Mutations in a minibinder against ribosomal silencing factor RsfS

Target, RsfS from a Chloroflexota bacterium: MNTETELKEDSGLQSANLAYEIADDIQAENIARFNISTDCFYTDFAVIMTSQSSTHSRAICEQIESTLKSKGTKLHHKEGDHKSGWILLDYHDLVIHIFDKEARDFYEIEHVWPNRIQIGPITL

Starting binder, 67 residues: NPFDSDGILRALVKKMIKAIEKEIRAGNKELARKYIEQSLNFLEHMKKHDPLALEYLEEFKEKYKDV

The predicted pose of the binder on its target:
């Protein structure tokens, strides 16, 4: 089997879109997808969302990780936990940021990418 | 700072360094300098909100002062 036939095109975008759908299904809030490749040299896409509680953050992480793994997308690195208010899931071409509301408002992480390109709508 | 950001900052700085070192090894000094500038801008943003970023910012500046 040639690895070039396995979702080479837009795989980071496909994973970002899937993470967005998963998070929306489990009612994460303000879910945003950005192409950040213009301002960020170590990844291509960011998905940013707000969790409603530490328990919710854990559930979101578990669902995203499980679903992406079942699709053949391996997590490279995870930092933070549900108690910290900020979790990072690193998939190489995609980074996912899961914040509680206070942490999201505090860091304003989107502002580090002034030329970010929003992909589709931001959920409520 | 009400949040524990140290692990995340460390992980992101590691990704930045890895990409910068790759370009330095490839002889792409102008691109490496651009990446260094983008990394410093990120760390300055984080320092504005989170004093823990100061150590990473100072370490990063020292590491790349001659590039």

The site on the target spans a loop carrying F41 and Y42, strands carrying W86, L88 and the acidic E79 and D90, and a largely helical stretch from E102 to V112. The binder meets it mainly through its first two helices and the adjoining loops. All structures and binding effects here are model predictions, so experiments might show something different. Each mutant is made from, and compared with, the template, meaning the best design so far. Mutated positions always belong to the binder.

1. The mutations are S to Y at position 5 and H to W at position 45. In helix 1, S5 rests on target W86; in helix 2, H45 hydrogen-bonds to the backbone of target Y107 and E108 and touches V112. Relative to the template, the pair is likely very detrimental to binding. Y5 gains a hydrogen bond to the target S84 backbone, but W45 keeps only target V112, and binder F3 leaves target Y107. The lost backbone bonds may be the cost, though crowding by Y5 could contribute.

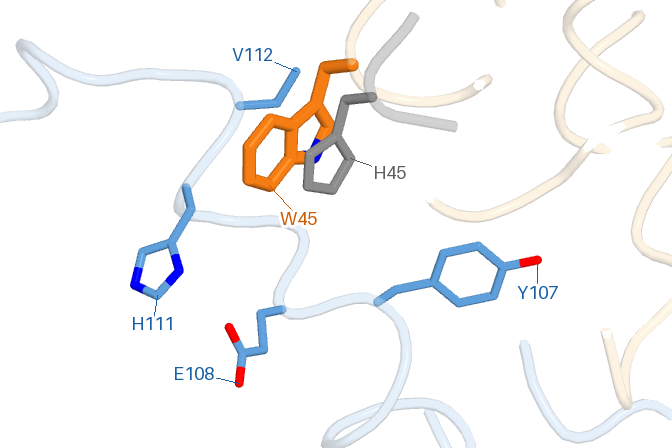
H to W at position 45 beside target Y107, E108, H111 and V112, with the old side chain gray, the new one orange and target residues blue. In every panel, a dashed line is a polar contact in that particular model; some don't hold up in repeat predictions, and the text doesn't count them.

2. This mutant has R to E at position 10 and K to V at position 15, both in helix 1. R10 has no lasting target contact, while K15 lies against target Y42 and forms a salt bridge with D90. When binding is modelled, the result is a large loss. E10 also stays off the target, and V15 reaches only target Y42. Removing the charge pair is a plausible cause, although binder I20 and D50 lose contacts too.

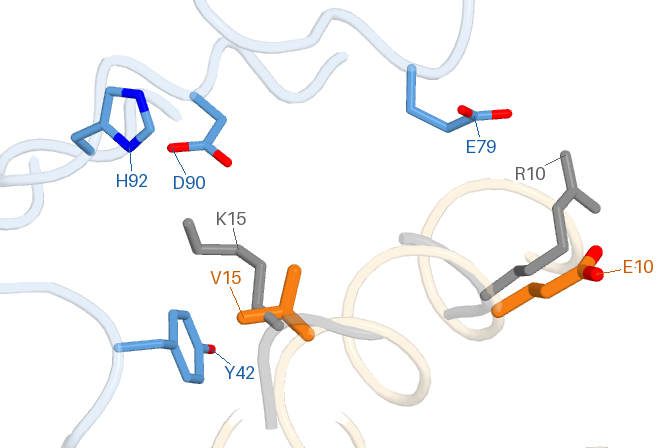
K to V at position 15 and R to E at position 10, with target Y42, E79, D90 and H92.

3. L to Y at position 12 comes with F to M at position 42. L12 in helix 1 sits against target Y42 and L88, and F42 in helix 2 against target V112. The mutations are predicted to make the binder less potent. Y12 hydrogen-bonds to target H97 but gives up L88, while M42 still touches target V112. A larger, more polar ring may fit poorly in the hydrophobic space that leucine fills.

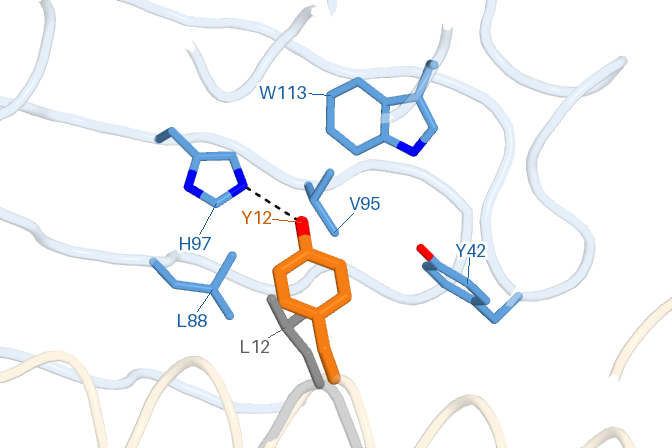
L to Y at position 12, with target Y42, L88, V95, H97 and W113.

4. The mutations are D to N at position 4 and H to Y at position 45. D4, in the opening loop, grazes target S84, and H45 bonds to the backbone of target Y107 and E108. In a word, predicted binding is better, and this becomes the template. N4 remains marginal, whereas Y45 keeps both backbone bonds and lies against target H111 and V112. Extending the packing while preserving those bonds probably helps, though the mutations are not tested separately.

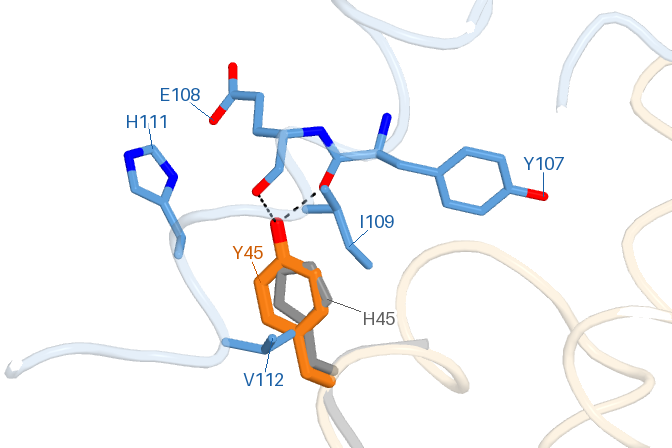
H to Y at position 45, with target Y107, E108, I109, H111 and V112.

5. Here K to M at position 15 joins F to L at position 42. K15 pairs with target D90, and F42 touches target V112. This is likely a far poorer binder than the template. M15 contacts target Y42, L88 and D90, and L42 stays on target V112. Methionine has roughly lysine's reach without its charge, so, taken with the valine mutant, this suggests that packing cannot replace the salt bridge.

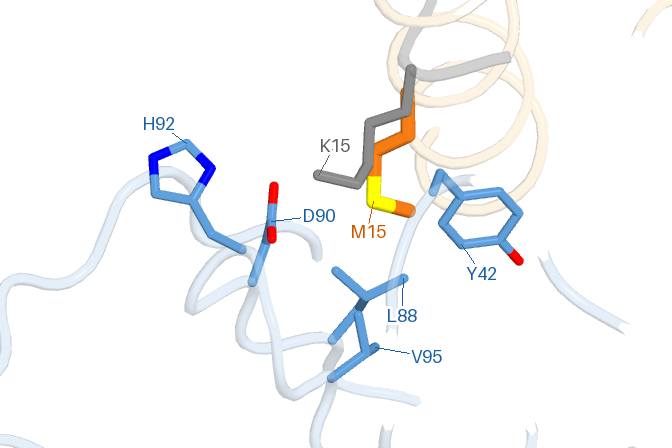
K to M at position 15, with target Y42, L88, D90, H92 and V95.

6. This mutant has A to V at position 19 and D to M at position 50. A19 in helix 1 touches target F41, while D50, in the loop after helix 2, only brushes target Y107. The pair is likely beneficial for binding and is carried forward. V19 stays on target F41, M50 settles against target Y107, and binder I8 and M46 pick up target G80 and I109, respectively. Both mutations put more nonpolar surface beside an aromatic ring, and either could explain the gain.

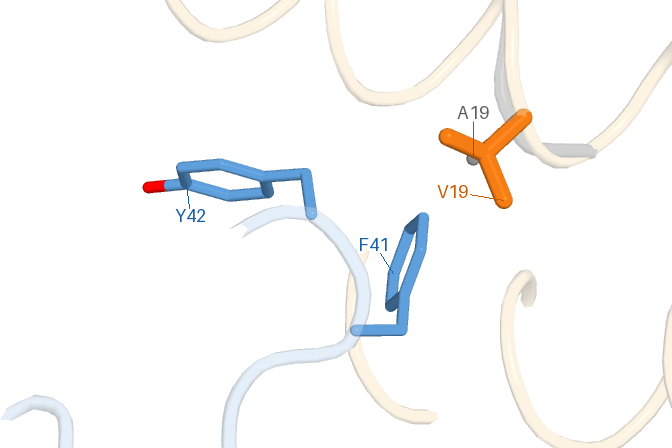
A to V at position 19, with target F41 and Y42.

7. S to K at position 5 comes with Y to R at position 45. S5 touches target W86 and hydrogen-bonds to Y107, while Y45 holds the backbone of target Y107 and E108. Computed binding shows a loss relative to the template. K5 bonds to the target S84 backbone, and R45 touches target V112 and P114 without tyrosine's backbone bonds. Binder F3 also loses target E102, A103 and F106. As in mutant 1, the missing bonds or the disturbed F3 could be responsible.

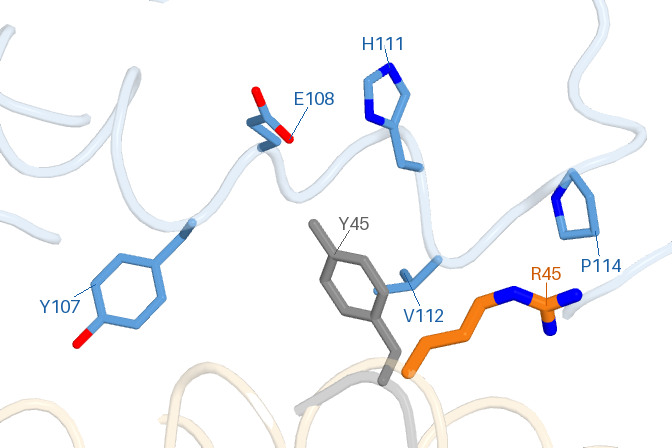
Y to R at position 45, with target Y107, E108, H111, V112 and P114.

8. The mutations are N to Y at position 1 and H to W at position 49. The terminal N1 skims target F106 and Y107; H49 in helix 2 leans on both and hydrogen-bonds to the F106 backbone. The pair is expected to render the binder less potent. Y1 finds no stable contact, and W49 keeps both aromatic neighbours but loses the hydrogen bond. Tryptophan may be too bulky here, though the contacts do not settle the cause.

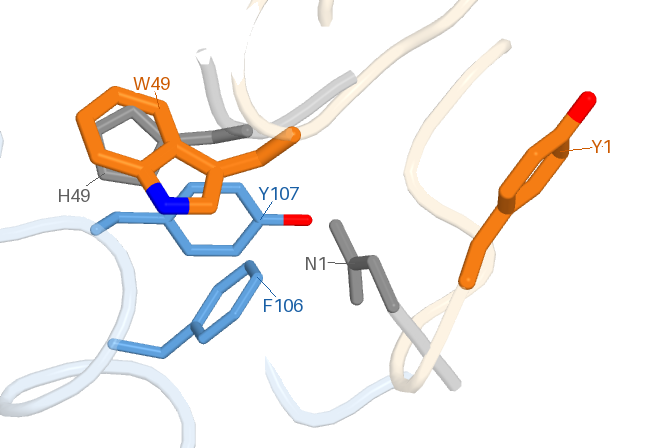
H to W at position 49 and N to Y at position 1, with target F106 and Y107.

9. Here F to Q at position 3 joins M to P at position 46. F3, in the opening loop, nestles among target E102, A103, F106 and Y107, and M46 in helix 2 meets target W86, Y107 and I109. In short, predicted binding is much worse. Neither new residue holds a contact with the target. Hydrophobic packing around target Y107 is stripped away, and proline, which lacks a backbone NH, probably distorts helix 2 as well.

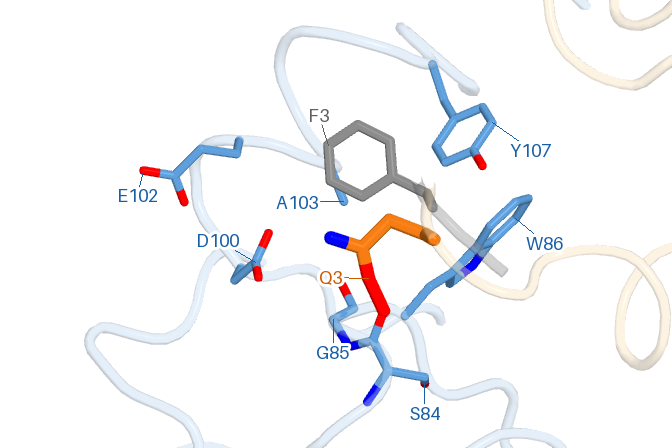
F to Q at position 3, with target residues including W86, E102, A103 and Y107.

10. This mutant has F to I at position 3 and F to M at position 42. F3 contacts target E102, A103, F106 and Y107, and F42 contacts target V112. Binding is likely on par with the template, which stays. I3 retains target A103 and Y107, while M42 spreads across target F41, Y42 and V112. Both positions seem to accept another hydrophobic residue, although a gain at one could mask a loss at the other.

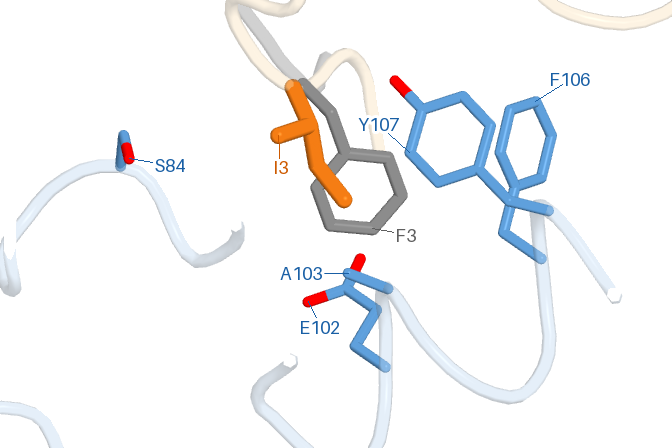
F to I at position 3, with target S84, E102, A103, F106 and Y107.

11. A to I at position 11 comes with Q to S at position 38. A11 in helix 1 touches target E79; Q38 in helix 2 bonds to the target T38 backbone and rests on F41. The pair is likely neutral for binding and is not kept. I11 adds target H77, and S38 bonds to the target D39 backbone instead while staying on F41. One backbone bond apparently substitutes for another, and the extra packing brings no evident benefit.

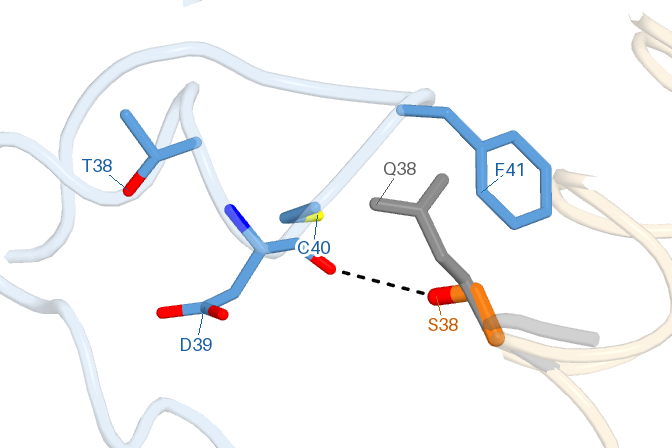
Q to S at position 38, with target T38, D39, C40 and F41.

12. The mutations are F to N at position 3 and I to M at position 8. F3 lies on the target helix bearing F106 and Y107, and I8 in helix 1 covers target E79, G80, W86, I87 and L88. The modelled result is a large loss of binding. N3 disengages, while M8 keeps all of those neighbours except target G80. As with glutamine, a polar amide at position 3 seems unable to stand in for a hydrophobic anchor.

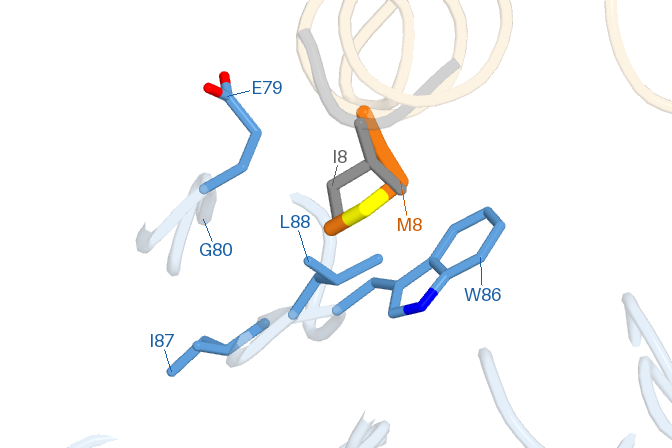
I to M at position 8, with target E79, G80, W86, I87 and L88.

13. Here S to N at position 5 joins V to T at position 19. S5 touches target W86 and bonds to Y107, and V19 touches target F41. The binder is predicted to be neither more nor less potent, so the template stands. N5 keeps serine's contacts and adds hydrogen bonds to target S84, while T19, shaped much like valine, stays on target F41. The added bonds may do little more than replace bonds to water.

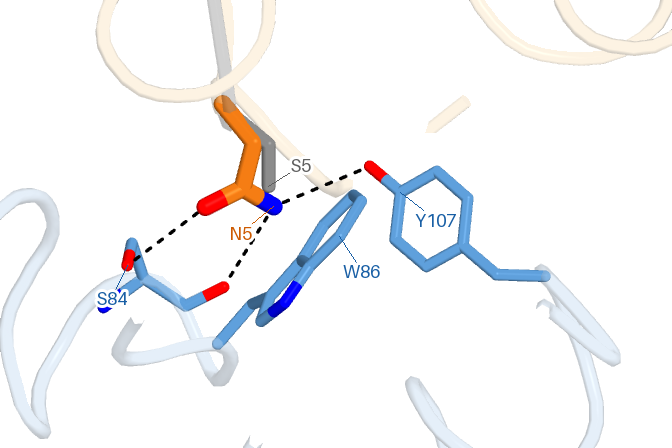
S to N at position 5, with target S84, W86 and Y107.

14. This mutant combines N to D at position 1, I to V at position 8 and H to L at position 49. N1 grazes target F106 and Y107, I8 covers the target strands around W86, and H49 touches target F106 and Y107 and bonds to the F106 backbone. In a word, expected binding is better, and all three mutations enter the template. D1 has no lasting contact, V8 keeps target E79, W86 and L88, and L49 lies on target F106 and Y107 without the hydrogen bond, which therefore seems dispensable. Binder F3 gains a backbone-to-backbone bond with target G85, and binder N4 bonds to target S84. The smaller valine may let the opening loop settle closer, but its effect is not isolated.

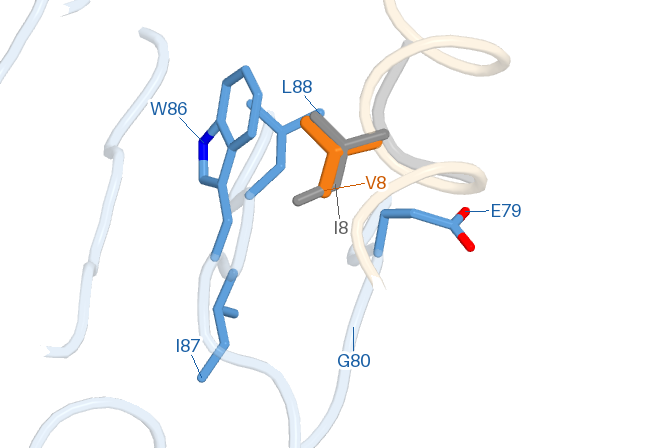
I to V at position 8, with target E79, G80, W86, I87 and L88.

15. Y to W at position 35 comes with F to H at position 42, both in helix 2. Y35 rests on target F41, and F42 on target V112. This is likely a poorer binder than the template. The new rings keep the same partners, though binder Q38 loses its bond to the target T38 backbone. The contacts explain little; polar histidine may be a poor match for the target's valine.

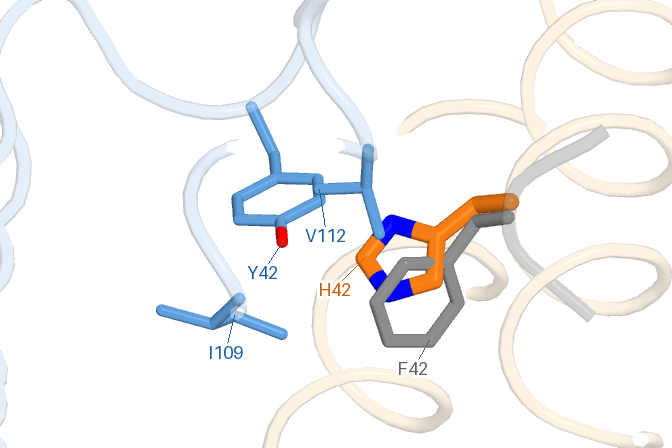
F to H at position 42, with target Y42, I109 and V112.

16. The mutations are V to I at position 8 and A to G at position 53. V8 touches target E79, W86 and L88, while A53 in helix 3 has no regular target contact. The pair is likely very detrimental to binding. I8 regains target I87, but binder F3 no longer packs against target G85, nor binder M46 against target I109. Isoleucine may nudge the loop away, but earlier templates accommodate it, so glycine loosening helix 3 may matter as well.

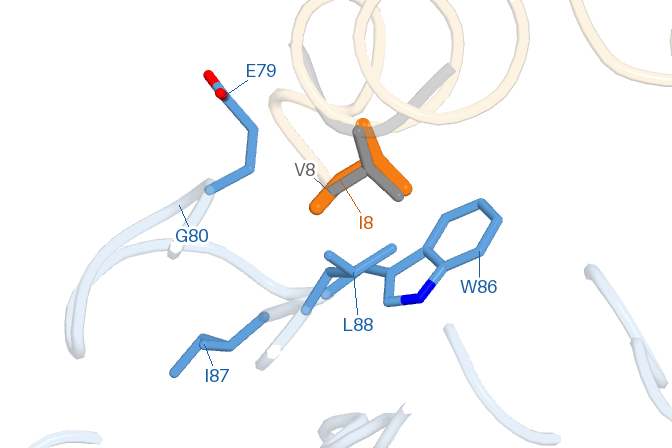
V to I at position 8, with target E79, G80, W86, I87 and L88.

The best design overall is mutant 14, which has a confidently modelled interface and is predicted to bind far better than the start. It carries N to D at position 1, D to N at 4, I to V at 8, A to V at 19, H to Y at 45, H to L at 49 and D to M at 50.

Final sequence: DPFNSDGVLRALVKKMIKVIEKEIRAGNKELARKYIEQSLNFLEYMKKLMPLALEYLEEFKEKYKDV

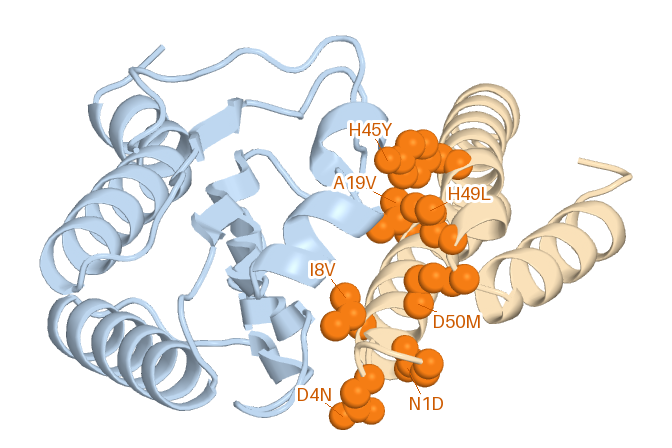
The final complex, with the target pale blue, the binder pale orange and side chains that differ from the start as orange spheres.

Because the mutations always come in groups, preferences at single positions are inferences. The predictions favor hydrophobic side chains around target W86, F106 and Y107: phenylalanine, or perhaps isoleucine, at binder position 3, methionine at 46 and 50, and leucine at 49. They also favor lysine at 15 to pair with target D90, and tyrosine at 45 to bond to the backbone of target Y107 and E108. Valine at 8 and leucine at 12 suit the surface around target L88, valine or threonine at 19 suits target F41, and phenylalanine or methionine at 42 suits target V112. Binder positions 5 and 38 tolerate modest polar swaps.

The predictions argue against polar amides at binder position 3, an uncharged residue at 15, and side chains at 45 that give up the backbone bonds. Less firmly, they disfavor large residues at 5, tyrosine at 12, histidine at 42, tryptophan at 49, and proline or glycine within the helices.